# A nanobody against a muconolactone isomerase domain-containing protein

The binder covers a mostly helical surface, mixing nonpolar, polar and charged side chains, on a muconolactone isomerase domain-containing protein from Candidatus Methanomassiliicoccus intestinalis. All structures and binding effects here are computed predictions, not experimental observations.

Target sequence: MKFLALMKINNDGIGNNDEENRKILTEKIIPGLKILESWEADGKLEGGLFHGQRSAVLIVEAESLDELDGMMETLHLNGAFDADIIELQPISDALAKDEEVLKTLDSSDA

Starting nanobody (VHH): EVQLVESGGGVVQPGGSLRLSCVASRIDIRLRDIAWYRQTPGNQRDWLATIVRADITMYADSVKGRFTVSRDNAKNTVYLQMNSLRPEDTALYYCRDIFKSYWGQGTLVTVSS

In silico complex, binder last:
């Protein structure tokens, strides 16, 4: 199963001064990015971060909801980002459905 | 399928320490991303910490600074070192490979005065 994860920084990911920003960076952002880098190298996800804003788009392939939850718990409990998770269908499934629709339309032309 | 067995639970006083073990069989723990969870009766399992293959660790805010996850490759084991234990840490503790749908029996930790 493929999932889109759209991650956006929230208020807990924004510090009010340099000291708070340093703490957020060292305790949350950098460890999170290192985990993403490791999972990308292992082929567990693809994606990237936006230029000019603290957001990320990830494509996650997981065999089960438990696997997806484990990944998101590890990243989400940083507390700095909100994530929207959207299940994706395979392109081949969408193609097969539309090919069947086309056959139905061709049979109906009279 | 991956087998992970939790052990090391017991009864300790508040402020005490305990080390839990997550022993892997038939797989190499170095190749796995392992998380610790705990559960109290009637509640969902709470995530506590993860150690990924590159030995990067992440902790829930509730345990950060008190709990440490580590890996001993020679013993094929992941540890959860729990310090400064509190009564609210009383729970059944589980380890899991986050990329597998497997839950063991857990190991019980009781923190009582």
């Amino acid at each position: 199963m493929k999932f889109l994860a759209l991650m956006k920084i929230n208020n807990d990911g924004i510090g009010n001064n340099d000291e708070e920003n340093r703490k957020i960076l060292t305790e949350k952002i950098i460890p999170g990015l290192k985990i993403l880098e490791s999972w990308e190298a292992d082929g567990k996800l693809e994606g990237g971060l936006f230029h000019g804003q603290r957001s990320a788009v990830l494509i996650v392939e997981a065999e089960s909801l438990d696997e997806l939850d484990g990944m998101m718990e590890t990243l989400h409990l940083n507390g700095a980002f909100d994530a929207d998770i959207i299940e994706l269908q395979p392109i081949s499934d969408a193609l097969a459905k539309d090919e069947e629709v086309l056959k139905t339309l061709d049979s109906s032309d009279a | 399928e991956v087998q992970l067995v939790e052990s090391g639970g017991g009864v300790v006083q508040p402020g005490g320490s305990l080390r839990l073990s997550c022993v892997a069989s038939r797989i190499d723990i170095r190749l796995r991303d392992i998380a610790w969870y705990r559960q109290t009766p009637g509640n969902q399992r709470d995530w506590l910490a993860t150690i990924v293959r590159a030995d990067i660790t992440m902790y829930a805010d509730s345990v950060k600074g008190r709990f440490t996850v580590s890996r001993d490759n020679a013993k094929n084991t992941v540890y959860l070192q729990m310090n400064s234990l509190r009564p609210e840490d009383t729970a059944l503790y589980y380890c899991r490979d986050i990329f597998k749908s497997y839950w063991g029996q857990g190991t019980l930790v009781t923190v009582s005065s």

Numbering is sequential along each chain, not by an antibody scheme. Every swap is in the binder, and each trial is compared with the parent, the best design so far.

## CDR2 and CDR3 against the helices

Trial 1, R32N+R53K+M58Q, is predicted to boost binding. Position 32 in CDR1 has no steady contact either way, and K53 in CDR2 keeps arginine's salt bridge to target D42. Nearby, Q58 gives up methionine's packing on target P31 and N78, retains I35 and T74, and hydrogen-bonds to the L75 backbone. Binder W47, Y59 and D61 also gain contacts with target H76. No single swap can be credited, and all three carry forward.

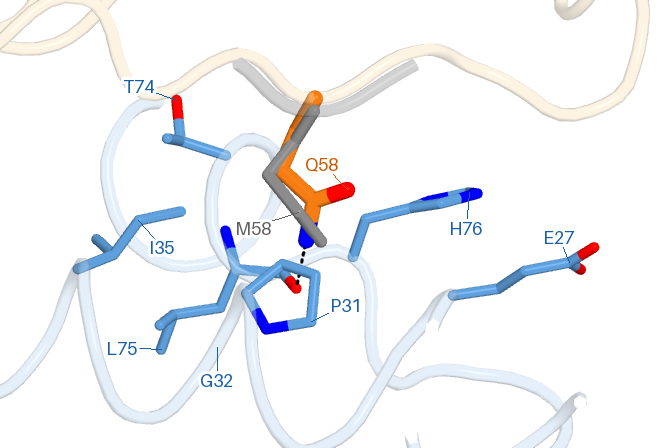
M58Q near target I35, T74 and L75, with the old side chain gray, the new one orange and target residues blue. These views use one predicted model apiece and draw its polar contacts as dashes; only those that persist from model to model count as bonds in the text.

Trial 2, I98Y+F99W, is predicted to diminish binding sharply. In the parent's CDR3, I98 rests on target G70 and M71, and F99 on W39, K44, E67 and M71. The variant finds no reliable placement, perhaps because the larger rings do not fit.

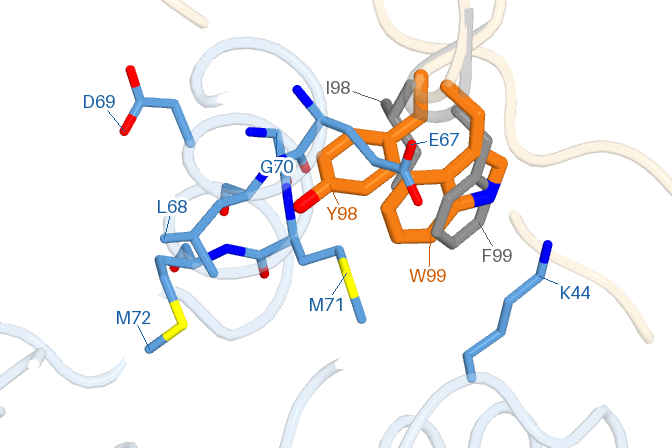
I98Y+F99W overlaid on the parent's pose, near target K44, E67, G70 and M71.

With K53D+I56V+Q58H in trial 3, predicted binding falls steeply, and the model cannot position the binder with confidence. Aspartate would face target D42 with a like charge, valine shortens a side chain lying on K34 and I35, and histidine may miss glutamine's backbone hydrogen bond.

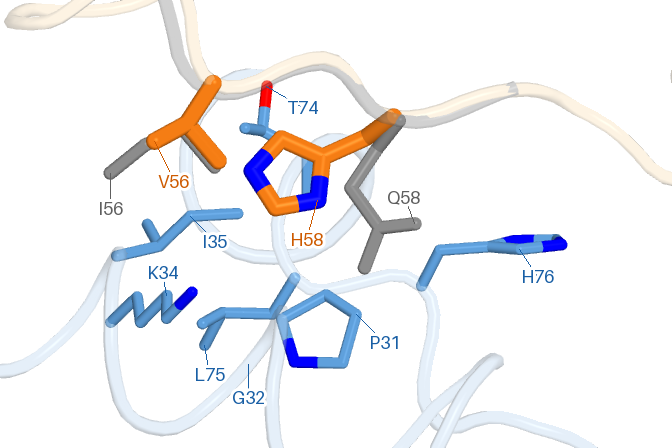
I56V and Q58H overlaid on the parent's pose, near target K34, I35 and L75.

Trial 4 introduces I98P+F99M and is expected to diminish binding greatly. No dependable complex emerges. Proline may distort CDR3, while methionine lacks the flat ring that lies against target W39 and M71.

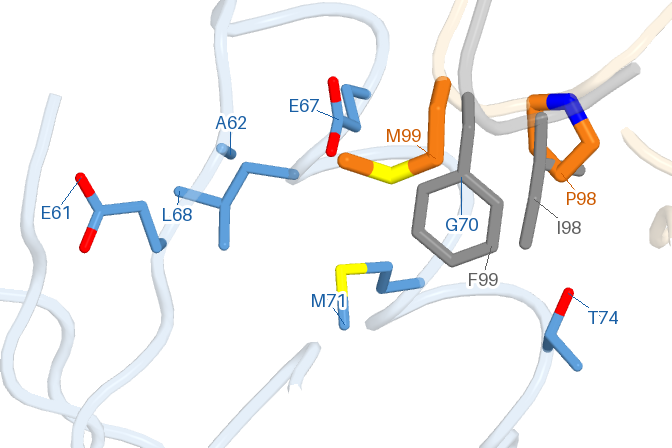
I98P+F99M overlaid on the parent's pose, near target E67, G70 and M71.

For trial 5, Y59S+F99K+S101T, the prediction is a large loss of binding, with the orientation unresolved. Binder Y59 bonds to target H76 through its backbone and S101 only grazes S64, so putting a charge into F99's nonpolar contact seems the likeliest cause.

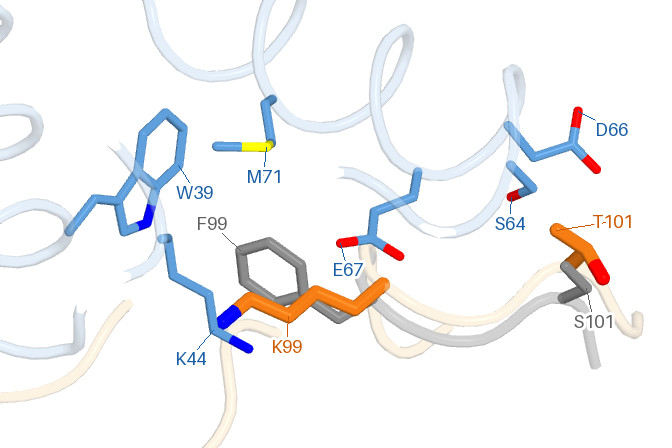
F99K and S101T overlaid on the parent's pose, near target W39, S64 and M71.

## CDR1 and the contacts around target T74

Trial 6, I29V+L31D, is predicted to boost binding. Neither CDR1 position touches the target steadily before or after, so the contacts do not explain the gain. Both swaps join the parent.

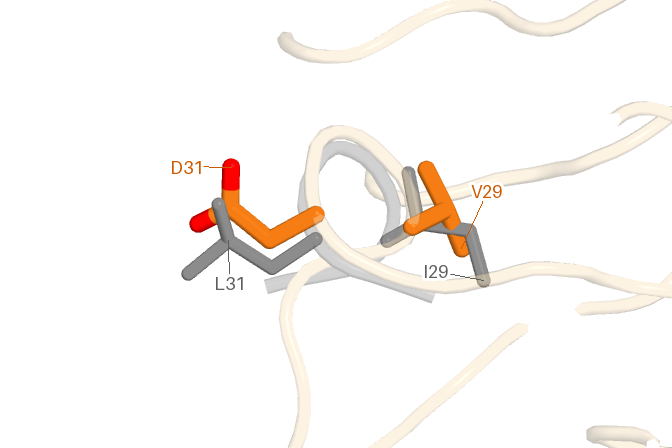
I29V+L31D, with no target residue close enough to draw.

In trial 7, T50L+Q58I+F99Y diminishes predicted binding. L50 in CDR2 still touches target T74 but cannot make threonine's hydrogen bond. I58 loses the L75 backbone bond and moves onto L77 and N78, while Y99 leaves W39 and K44. The whole binder shifts, breaking its D33 hydrogen bond to target W39. New contacts elsewhere apparently fail to replace these polar anchors.

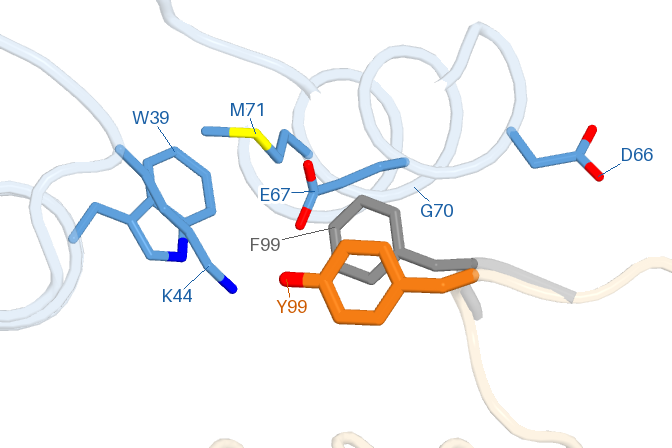
F99Y near target W39, E67 and M71, with the parent overlaid on the new pose.

Trial 8, V52Y+R96K, is predicted to diminish binding severely, leaving no trustworthy binding mode. Tyrosine may be too bulky where V52 in CDR2 meets target I35, and lysine may not reproduce the hydrogen bond from R96 in CDR3 to the target's D66 backbone.

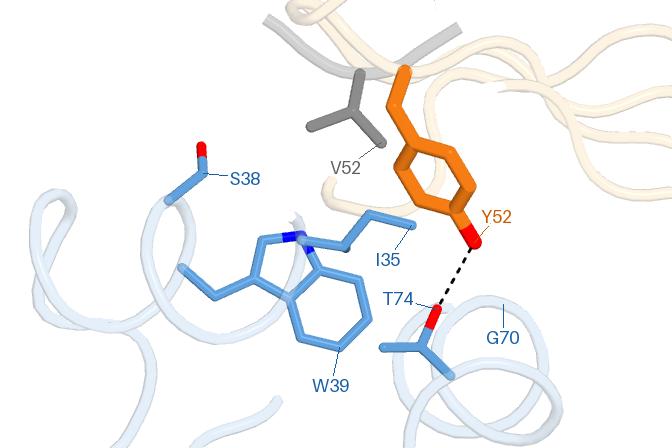
V52Y near target I35, S38 and W39.

Trial 9 restores two starting residues, N32R+Q58M, and leaves predicted binding essentially unchanged. Position 32 remains out of steady contact. M58 exchanges the L75 backbone bond for packing on target P31 and H76, suggesting that either side chain serves here. The parent keeps N32 and Q58.

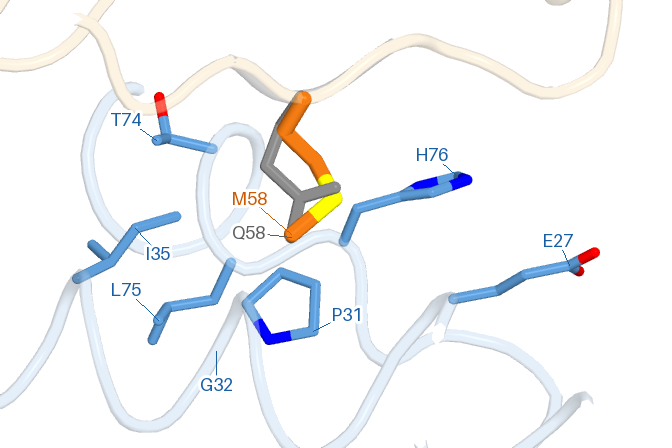
Q58M near target P31, I35, T74 and H76.

## The surface around target W39 and D42

Trial 10, Y59F+F99Y, is predicted to diminish binding substantially. F59 preserves the backbone bond to target H76. Y99 keeps K44, E67 and M71 but hydrogen-bonds to W39 instead of packing on it. Nonpolar contact may suit that tryptophan better, although these modest changes do not fully explain the drop.

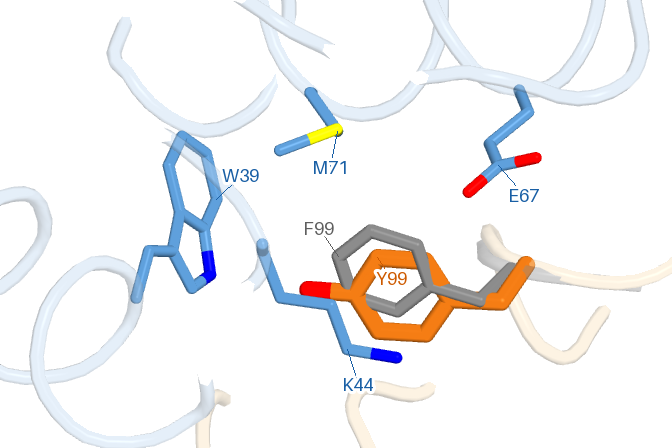
F99Y near target W39, K44, E67 and M71.

A large predicted loss of binding follows K53E+F99M in trial 11. The salt bridge to target D42 gives way to two neighbouring negative charges, which probably repel. M99 retains W39, K44 and M71 but loses E67, and binder Q58 comes off target I35.

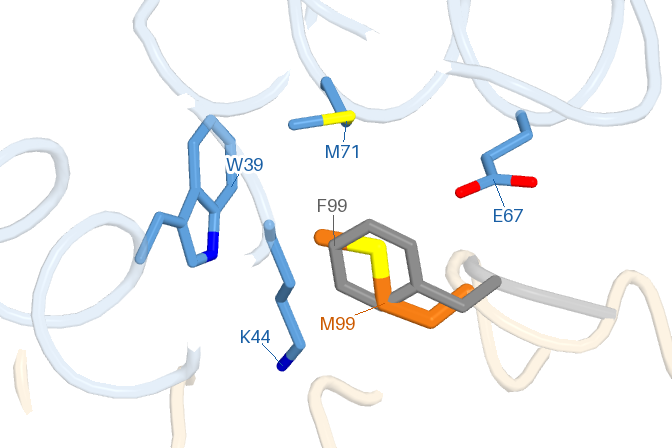
F99M near target W39, K44, E67 and M71.

Trial 12 combines D33H+I98L+F99K and greatly diminishes predicted binding. H33 in CDR1 keeps the hydrogen bond to target W39 and adds packing, and L98 still meets G70. K99, however, only brushes K44, E63 and E67, and binder Q58 loses target I35. Losing the ring against W39 and M71 is the most plausible cost.

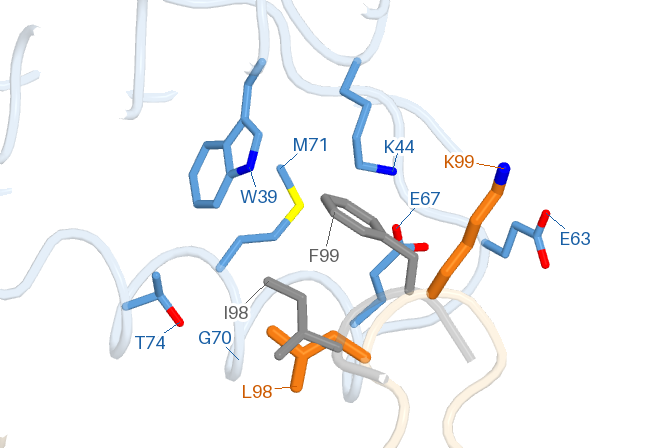
I98L and F99K near target W39, E67, G70 and M71.

In trial 13, D33A+T50D+V52P is expected to diminish binding heavily, and no convincing complex forms. Alanine cannot hydrogen-bond to target W39, aspartate brings charge to the close contact with T74, and proline may bend CDR2 beside I35.

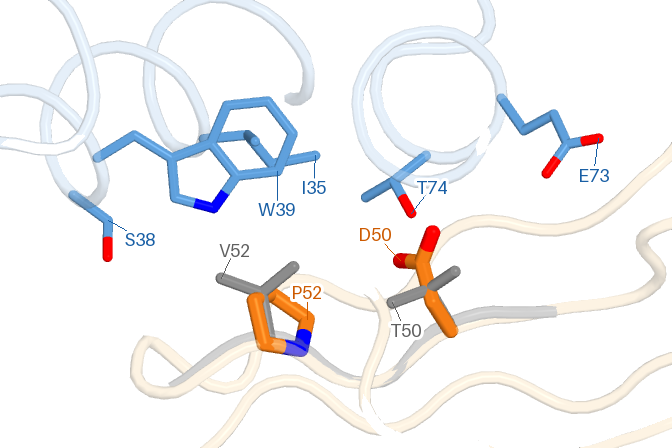
T50D and V52P overlaid on the parent's pose, near target I35, E73 and T74.

Trial 14, R96Y+F99Y, is predicted to diminish binding sharply, with the binder's placement uncertain. It removes the arginine that reaches the target's D66 backbone and adds a hydroxyl to the ring on W39. Either could be responsible.

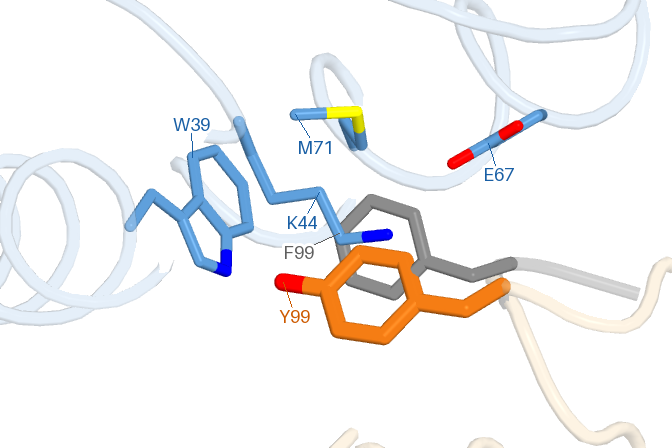
F99Y near target W39, K44, E67 and M71.

## The K34 helix and the G70 patch

Trial 15, D28T+A54I, is predicted to boost binding. Position 28 in CDR1 makes no steady contact either way. In CDR2, isoleucine reaches target K34 and S38 where alanine had no lasting contact, plausibly covering the lysine's nonpolar stem. Binder I56, R96 and I98 gain packing on target P31, D66 and W39, respectively, while binder W47 loses T74. I54 is the likelier contributor, though it is not tested alone. Both swaps carry forward.

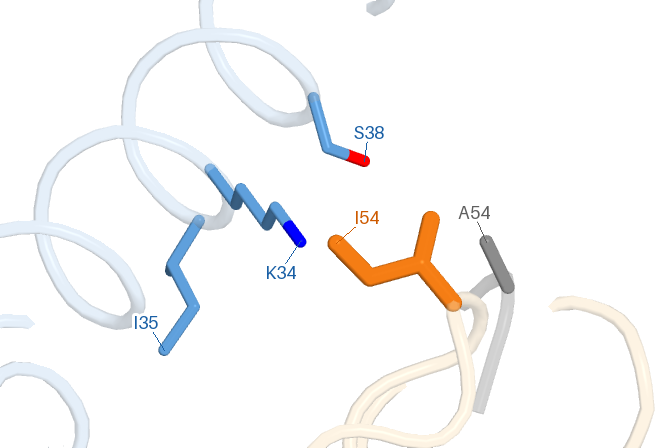
A54I near target K34, I35 and S38.

With D33S+I98T, trial 16 shows a steep fall in predicted binding and no settled orientation. Serine may be too short to bond to target W39, and threonine puts a smaller, polar group where isoleucine covers W39, G70 and M71.

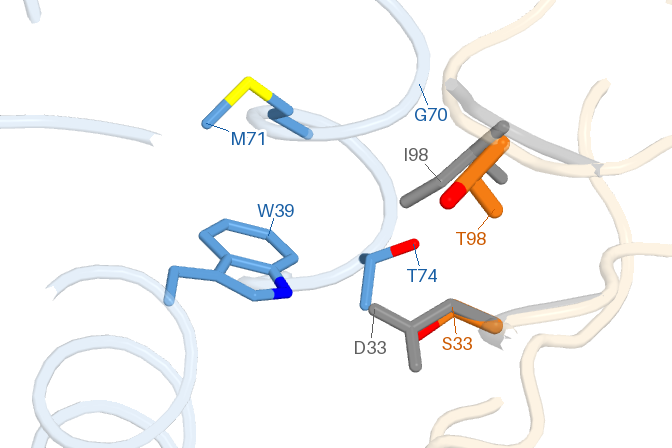
D33S+I98T overlaid on the parent's pose, near target W39, G70 and M71.

Trial 17, K53L+I98V, is predicted to diminish binding greatly, again without a credible placement. Leucine cannot form the salt bridge to target D42, and valine may underfill the space isoleucine occupies.

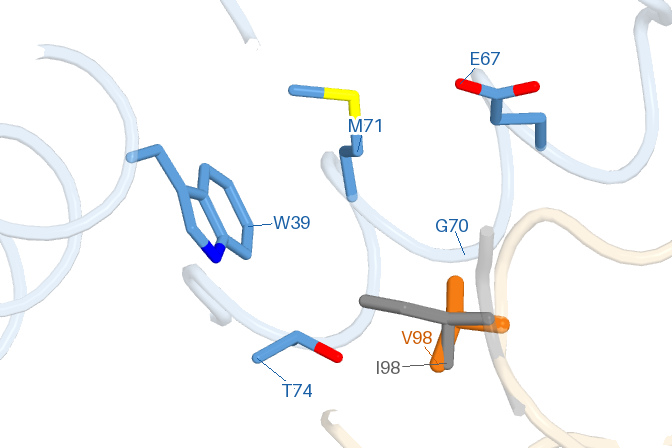
I98V overlaid on the parent's pose, near target W39, G70 and M71.

## What the target wants from a binder

The best design comes from trial 15 and carries D28T+I29V+L31D+R32N+R53K+A54I+M58Q. Its predicted binding is far better than the start's, with moderate confidence in the modelled interface.

Final sequence: EVQLVESGGGVVQPGGSLRLSCVASRITVRDNDIAWYRQTPGNQRDWLATIVKIDITQYADSVKGRFTVSRDNAKNTVYLQMNSLRPEDTALYYCRDIFKSYWGQGTLVTVSS

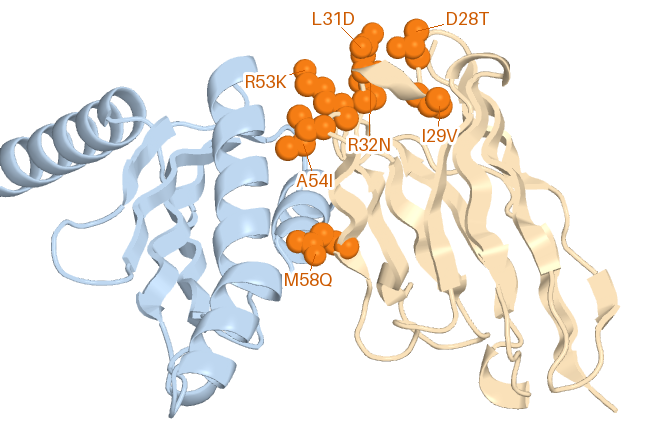
The final complex, with the target pale blue, the binder pale orange and side chains that differ from the start as orange spheres.

Because every trial combines swaps, preferences at single positions are inferences. The predictions favor a nonpolar CDR3 core, with binder I98 and F99 covering target W39, G70 and M71. In CDR2 they favor a positive charge at 53 facing target D42, aliphatic side chains at 52, 54 and 56 along the helix from P31 to S38, and glutamine or methionine at 58.

Around these, the favored design keeps hydrogen bonds from binder D33 to target W39, T50 to T74, and R96 to the D66 backbone. Framework residues Y37, D61 and W103 bond to target E73, H76 and D66, respectively, but are never varied.

The predictions argue against an acidic or uncharged residue at 53, changes of size or polarity at 98 and 99, and removal of the hydrogen-bonding anchors. Every variant that replaces F99 fares worse, even with tyrosine, whereas positions 28, 29, 31 and 32, which lack steady target contact, tolerate change.